Designing a minibinder against type-4 uracil-DNA glycosylase

Target sequence: MKKYPSMKSIKQNVLICKKCNLCNDRKNAVPGKGNQNADIVFIGEAPGKNEDLLGEPFVGIAGKKLDDALKNSGLARNEVYITNIVKCRPPKNRAPNDTERMTCNDYLENELTIIKPKIICLMGNTAYHSILDGKEISKNHGRLIYKNNRVYFVTFHPAAIIYNQKLGKIFSADIKKMVSILQKLNKKHRD

Starting binder sequence: QKYTDEELEYLGAFLLVIIEEKKSEGASKEEVAEALENFDFDDSNEDVKKLVKAAIEAVKKLQ

Computed backbone of the complex, before any changes:
């Protein structure tokens, strides 16, 4: 696994990356963004159309749903770090394949190693499957998982709310639960 | 691989959070112990196994 010495180095390498075929059709690579000392890292699937155009994660409709949930839990976007399994938009918003995810993983692993978040929030089946080999997000949302000295929290991808509005309350409740857990972890760790 | 003292303290804090979450849901001590037994831990690491086992034993002895 390639190591990067800083978040700046990760971003610079993402912006010019040609390691997998996703670079061929992207307009912009999309590095993660946010607080480099965040207690929470959010991991989505891949950049969509607006993210690809603007070079920023979660700036479309799904990003607005995430912002609403953060606000309802007393958090601003700039207090967290937001990234994706792959940093480049797959053609026509298809899910990234196994090779694309595996090739791109070094950036994500380095982001997590440098930030050292207290909770890693996996948003949707692609993130859940890629990181934890999980499946059936609808049966497993709202759960905590401890693996390799990391705490994961699993929830729906906020894009799912666009197609099923009932998930809006569920997503918001999941994020509130995760923030409550973070507050308890901070209290018990006493840092 | 072996965990540092800080990593074990973090796991300990996390186990306490799991216990508190289950108790707030109305779980009995037996249900809390079962939740810890079935939780997705990294069961290949000996330090994790020992600490989780100790937590389960402590929960089972609560009155």

The target, type-4 uracil-DNA glycosylase, is a DNA repair enzyme that removes uracil. The site addressed by this 63-residue minibinder includes target strand residues Leu144, Ile145, Tyr146 and Val151, loop residues Lys118 and Asn149, and a helix bearing Lys184, Leu185 and Lys188. The binder's first helix lies across this surface, while its second helix and the following loop meet the strand around target Tyr146.

All structures and outcomes here are computed rather than measured, so every verdict on binding is a prediction. Each candidate is made from, and compared with, the current lead, initially the starting design. Substitutions always refer to the binder.

1. What happens when the first helix takes Glu7Arg, Leu11Ile and Leu16Ile? The result is a large predicted loss, and the starting design remains the lead. There, binder Glu7 hydrogen-bonds to target Asn149, Leu11 rests against target Tyr146, and Leu16 meets target Lys188. The candidate cannot be placed reliably, so its contacts are unknown. Arginine reverses a charge and isoleucine suits a helix less well than leucine, but their effects cannot be separated here.

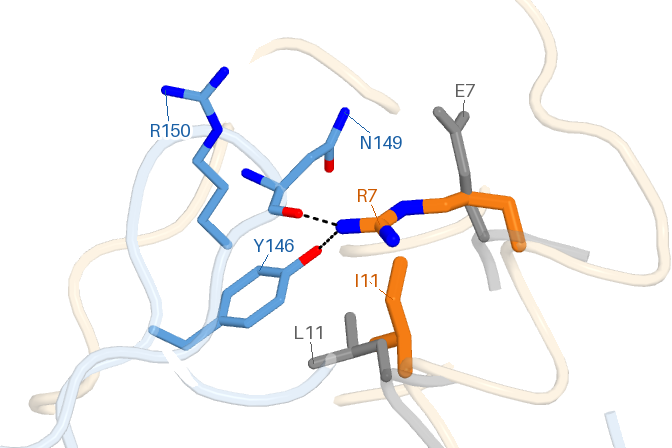
Glu7Arg and Leu11Ile are shown near target Tyr146, Asn149 and Arg150, with old side chains gray, new ones orange and target residues blue. Dashes in these pictures mark polar contacts in a single prediction; the text follows the consensus of the predictions, so the two can differ.

2. How does Glu7Gln fare on its own? The candidate is a better predicted binder and becomes the current lead. Binder Gln7 stays against target Asn149 without the hydrogen bond that glutamate made, while binder Tyr3 gains a hydrogen bond to target Tyr146. Glutamine keeps the length and polarity of glutamate but drops the charge. A neutral amide may be easier to bury beside this loop, and the new bond from Tyr3 may also contribute.

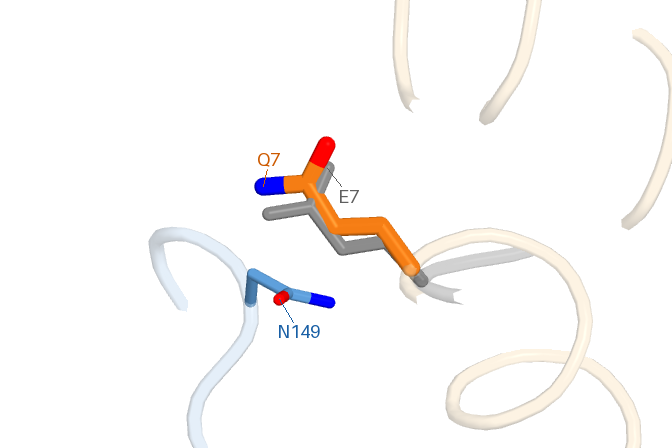
Glu7Gln is shown beside target Asn149.

3. What do Gln7Phe, Leu11Phe and Leu16Ile do together? The calculation strongly disfavors them, and they are dropped. In the lead, binder Gln7, Leu11 and Leu16 touch target Asn149, Tyr146 and Lys188, respectively. No dependable arrangement emerges for the candidate. The added rings may crowd the end of the helix that faces the target loop, though Leu16Ile could share the responsibility.

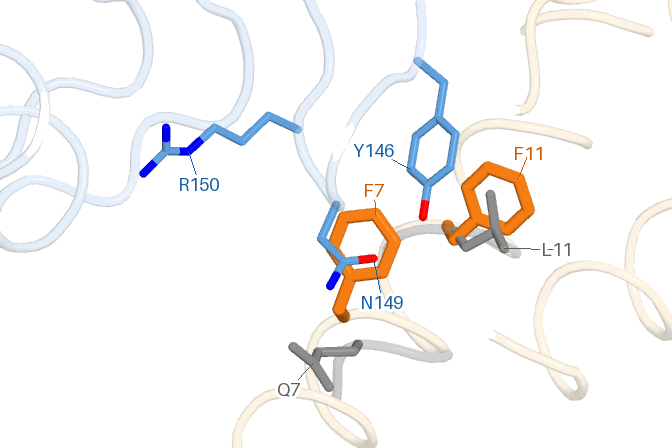
Gln7Phe and Leu11Phe are shown with target Tyr146, Asn149 and Arg150.

4. What is the effect of Phe14Lys with Glu20Gln? By the model, this candidate is much less likely to bind, so the lead stays. Binder Phe14 sits among target Leu144, Tyr146 and Val151, and binder Glu20 forms a salt bridge with target Lys188. The candidate's position on the target is uncertain. Either substitution could plausibly hurt, since one sends a charge toward a hydrophobic patch and the other removes half of an ion pair.

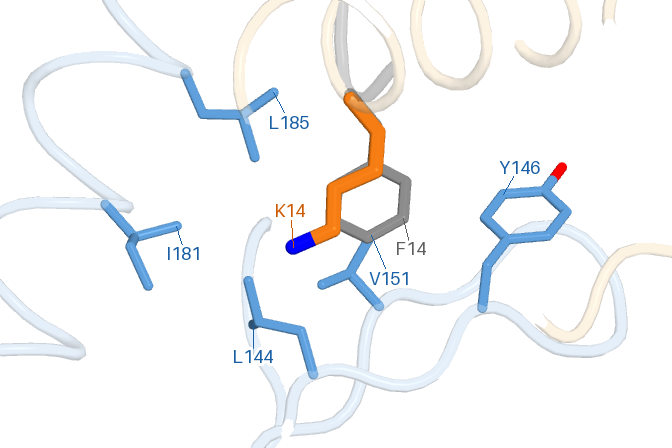
Phe14Lys is overlaid on the lead's pose, with target Leu144, Tyr146, Val151, Ile181 and Leu185.

5. How does the model respond to Gln7Asn, Glu9His and Phe14Trp? It predicts a large loss, and none is kept. The lead has binder Gln7 against target Asn149, Glu9 just grazing target His189, and Phe14 in its hydrophobic patch. The candidate yields no trustworthy complex to compare. Asparagine may be too short or tryptophan too bulky, but with the histidine also present neither idea is tested alone.

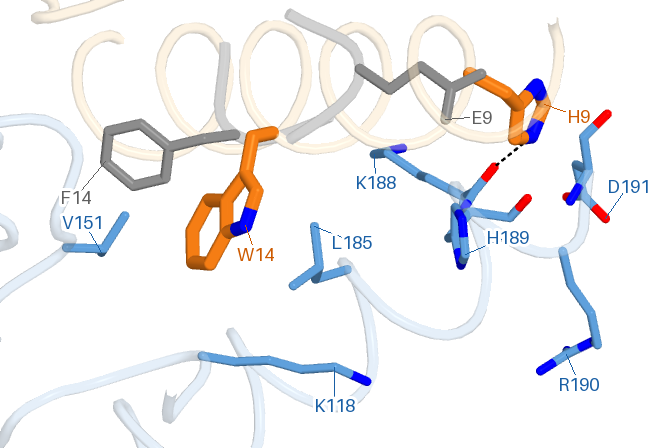
Phe14Trp and Glu9His are shown with target residues including Lys118, Val151, Leu185, Lys188 and His189.

6. What does Gln7Met do by itself? It makes a far poorer predicted binder, and glutamine stays. Binder Met7 still touches target Asn149, but binder Tyr3 loses its packing against that residue. Farther away, binder Asp40 loses both its contact with target Ile145 and its backbone hydrogen bond to target Tyr146. Methionine resembles glutamine in length but lacks its polar tip, which suggests that filling the space is not enough here.

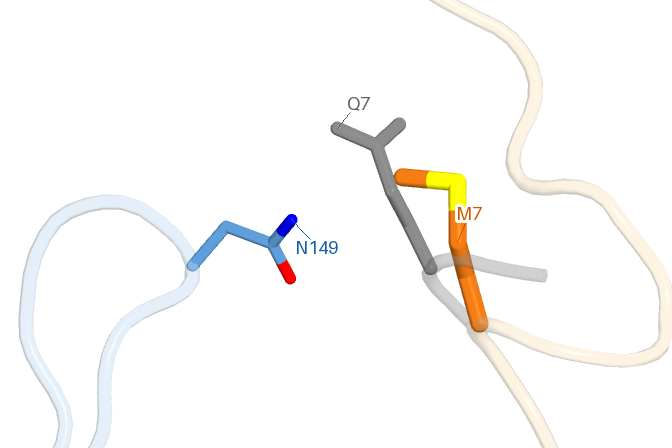
Gln7Met is shown beside target Asn149.

7. Where do Phe14Tyr and Phe41Leu take the design? They bring a large predicted loss and are set aside. In the lead, binder Phe14 contacts target Leu144, Tyr146 and Val151, while Phe41, in the loop after the second helix, also leans on target Tyr146. The model cannot settle how the candidate docks. Burying a hydroxyl among nonpolar groups may be costly, as may losing the loop's aromatic ring, and this pair does not distinguish the two.

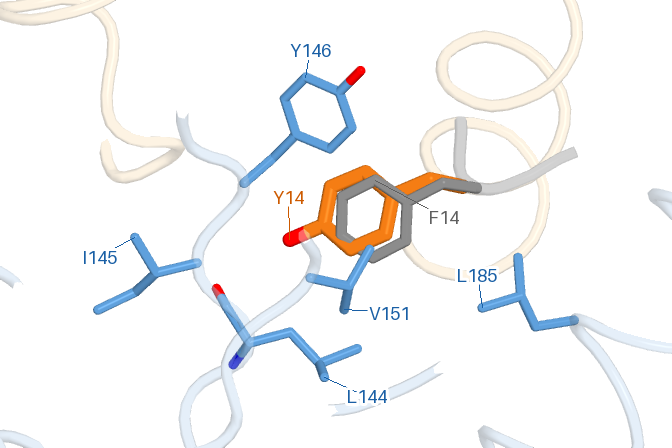
Phe14Tyr is shown with target Leu144, Ile145, Tyr146, Val151 and Leu185.

8. What follows from Gln1Met and Tyr10Phe? The calculation favors the pair, and both enter the current lead. Binder residue 1 makes no lasting contact with the target in either form. Binder Tyr10 hydrogen-bonds to the backbone of target Lys118 and touches target Tyr146, Asn149, Val151 and His189. Phe10 gives up the bond and the Tyr146 contact, keeps the others and lies against Lys118. The hydroxyl therefore seems dispensable, perhaps because its bond does not repay the cost of leaving water. Position 10 is the likelier source of the gain, although it is not tested alone.

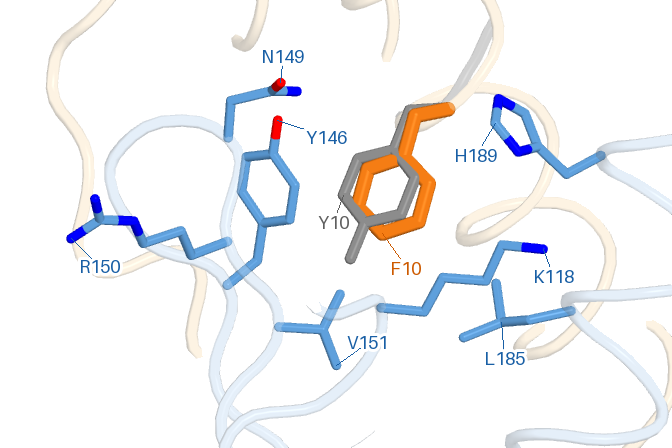
Tyr10Phe is shown with target residues including Lys118, Tyr146, Asn149, Val151 and His189.

9. How do Ser24Ala, Leu36Val and Asp40Thr perform as a set? They give a predicted gain, and all are carried forward. Binder positions 24 and 36, in the first and second helices, have no persistent target contact before or after. Binder Asp40 has a salt bridge to target Arg143, a contact with Ile145 and a backbone hydrogen bond to Tyr146; Thr40 simply rests against Tyr146. Meanwhile, binder Phe10 gains target Tyr146, and binder Phe14 reaches target Ile119 and Ile181. Binder Tyr3 and Gln7 each lose an interaction with target Asn149, and Phe10 leaves target His189. Fuller hydrophobic packing may outweigh the lost polar bonds, but no single substitution can take the credit.

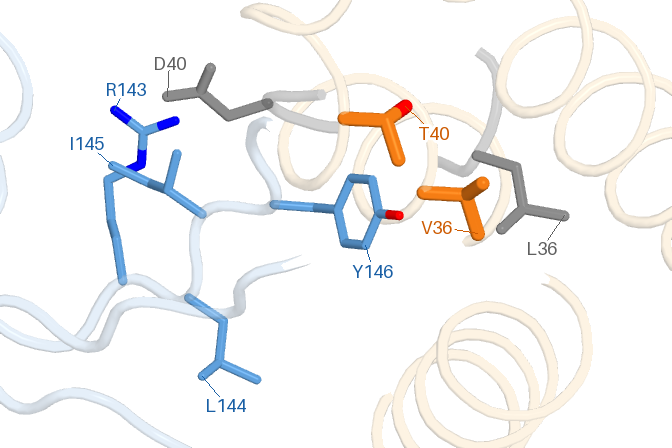
Asp40Thr and Leu36Val are shown with target Arg143, Leu144, Ile145 and Tyr146.

10. What comes of Ala13Leu with Asp43Glu? The candidate is less likely to bind, by the model, and is not adopted. Binder Ala13 only brushes target Leu185, whereas Leu13 reaches target His189. In the binder's loop, Asp43 touches target Tyr146 and Lys147 and hydrogen-bonds to the backbone of Asn148; Glu43 keeps all but the Lys147 contact. Binder Asp42 also loses its packing against Lys147, and Phe10 leaves target Tyr146, although Tyr3 regains target Asn149. The added contacts apparently do not make up for a looser hold on the strand.

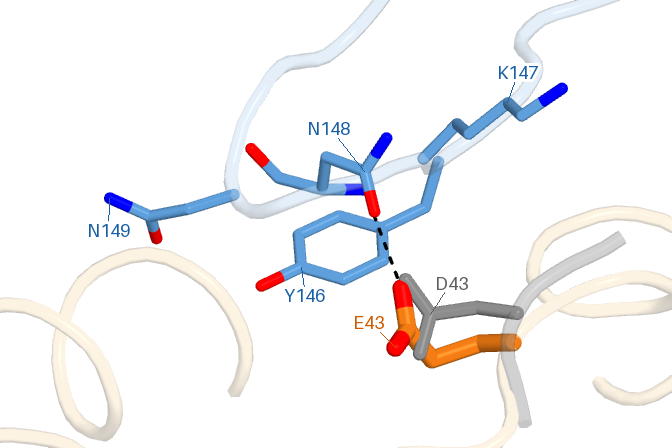
Asp43Glu is shown with target Tyr146, Lys147, Asn148 and Asn149.

11. And if Asp43Glu is paired with Phe14Val? The predicted loss is large, and the lead is unchanged. Binder Phe14 spans target Ile119, Leu144, Val151, Ile181 and Leu185, but Val14 reaches only Val151 and Leu185. Binder Phe10 shifts from target Tyr146 and Val151 toward Leu185 and His189. Binder Glu43 now makes only glancing contact with target Tyr146 and Asn148. Valine probably leaves the patch underfilled, though both substitutions may contribute.

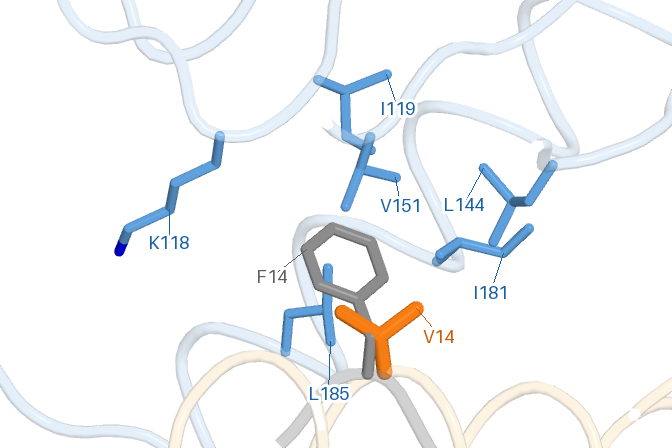
Phe14Val is shown with target Lys118, Ile119, Leu144, Val151, Ile181 and Leu185.

12. What does Asp43Glu do alone? It yields a poorer predicted binder, so aspartate stays. Binder Glu43 retains target Tyr146 and the backbone bond to Asn148 but loses Lys147. As in candidate 10, binder Asp42 slips from Lys147 and Phe10 from Tyr146, while Tyr3 picks up target Asn149. These shifts therefore do not require Ala13Leu. Since the charge is unchanged, the extra methylene probably spoils the loop's fit.

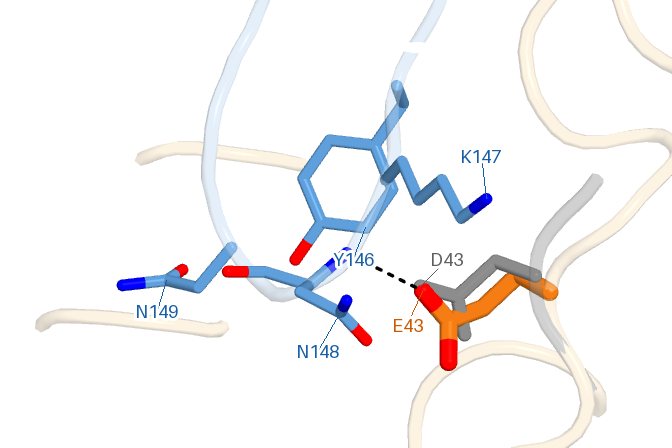
Asp43Glu is shown alongside target Tyr146, Lys147, Asn148 and Asn149.

13. How does Ala13Leu combine with Phe14Val? The calculation disfavors the pair by a wide margin, and neither is kept. Binder Leu13 extends to target Lys188 and His189, but Val14 again loses target Ile119, Leu144 and Ile181. Binder Phe10 trades target Tyr146 and Val151 for Leu185, and binder Asp42 loses its salt bridge to target Lys147. Extra bulk at the rim does not seem to replace a ring at the center.

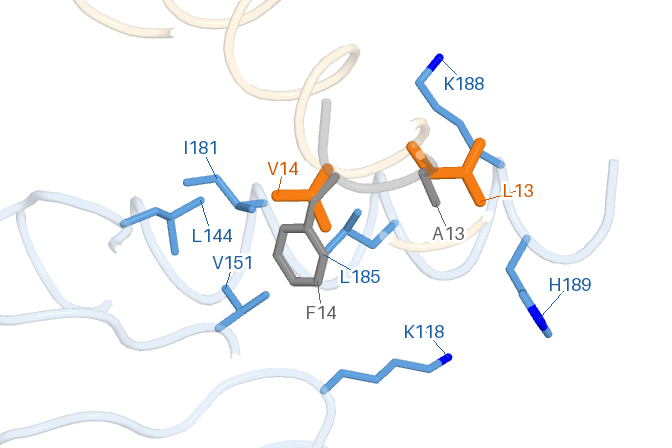
Phe14Val and Ala13Leu are shown with target residues including Leu144, Val151, Ile181, Leu185, Lys188 and His189.

14. What happens with Phe14Ile as the only substitution? The candidate is much less likely to bind, by the model, and phenylalanine stays. Like valine, binder Ile14 keeps only target Val151 and Leu185. Binder Phe10 loses target Tyr146, and Asp42 loses both packing and salt bridge with target Lys147. New links from binder Glu21 to target Ile181 and from the backbone of binder Phe41 to that of target Tyr146 do not compensate. This isolated change suggests that position 14 needs the reach and flat shape of the ring as well as hydrophobicity.

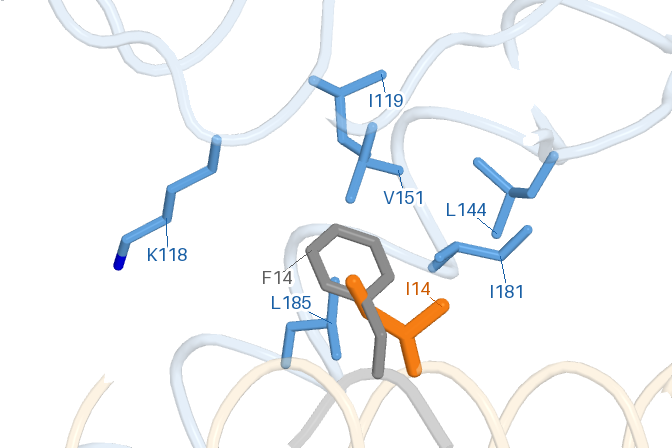
Phe14Ile is shown with target Lys118, Ile119, Leu144, Val151, Ile181 and Leu185.

15. What about Ala13Glu with Phe14Leu? This is a large predicted loss, and the lead stands. Binder Ala13 lies just within reach of target Leu185, next to the broad hydrophobic contact of Phe14. The candidate's placement is too uncertain to describe. Leucine may underfill the patch, and glutamate puts a charge at its edge, but their shares are unknown.

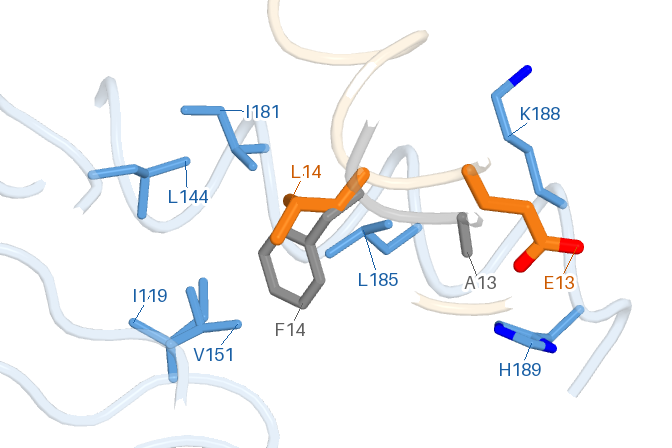
Phe14Leu and Ala13Glu are shown with target Ile119, Leu144, Val151, Ile181, Leu185, Lys188 and His189.

The best design overall is candidate 9, which carries Gln1Met, Glu7Gln, Tyr10Phe, Ser24Ala, Leu36Val and Asp40Thr. It is a far better predicted binder than the start, with a confidently modelled interface.

Final binder sequence: MKYTDEQLEFLGAFLLVIIEEKKAEGASKEEVAEAVENFTFDDSNEDVKKLVKAAIEAVKKLQ

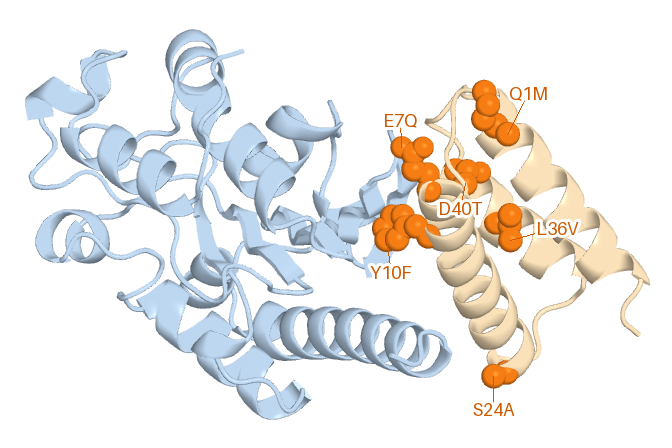
The whole final complex is shown with the target pale blue, the binder pale orange and side chains that differ from the start as orange spheres.

What does this target want from a binder? Above all, the predictions favor phenylalanine at binder position 14, filling the patch of target Ile119, Leu144, Val151, Ile181 and Leu185. Every candidate that replaces it fares much worse, although only isoleucine is tested alone. Binder Phe10, Leu11, Val17, Ile18 and Phe39 supply the surrounding nonpolar surface, with Phe39 also bonding to the backbone of target Tyr146.

At the edges, the predictions favor polar groups of the right size: neutral glutamine at binder position 7 beside target Asn149, and short aspartate at 43 beside target Lys147 and Asn148. The best model also pairs binder Glu20, Glu21 and Asp42 with target Lys188, Lys184 and Lys147, respectively, though these salt bridges are not tested individually. Phe10 and Thr40 are favored only as parts of combined changes. The calculations advise against shrinking the ring at 14, putting methionine at 7 or lengthening the acid at 43.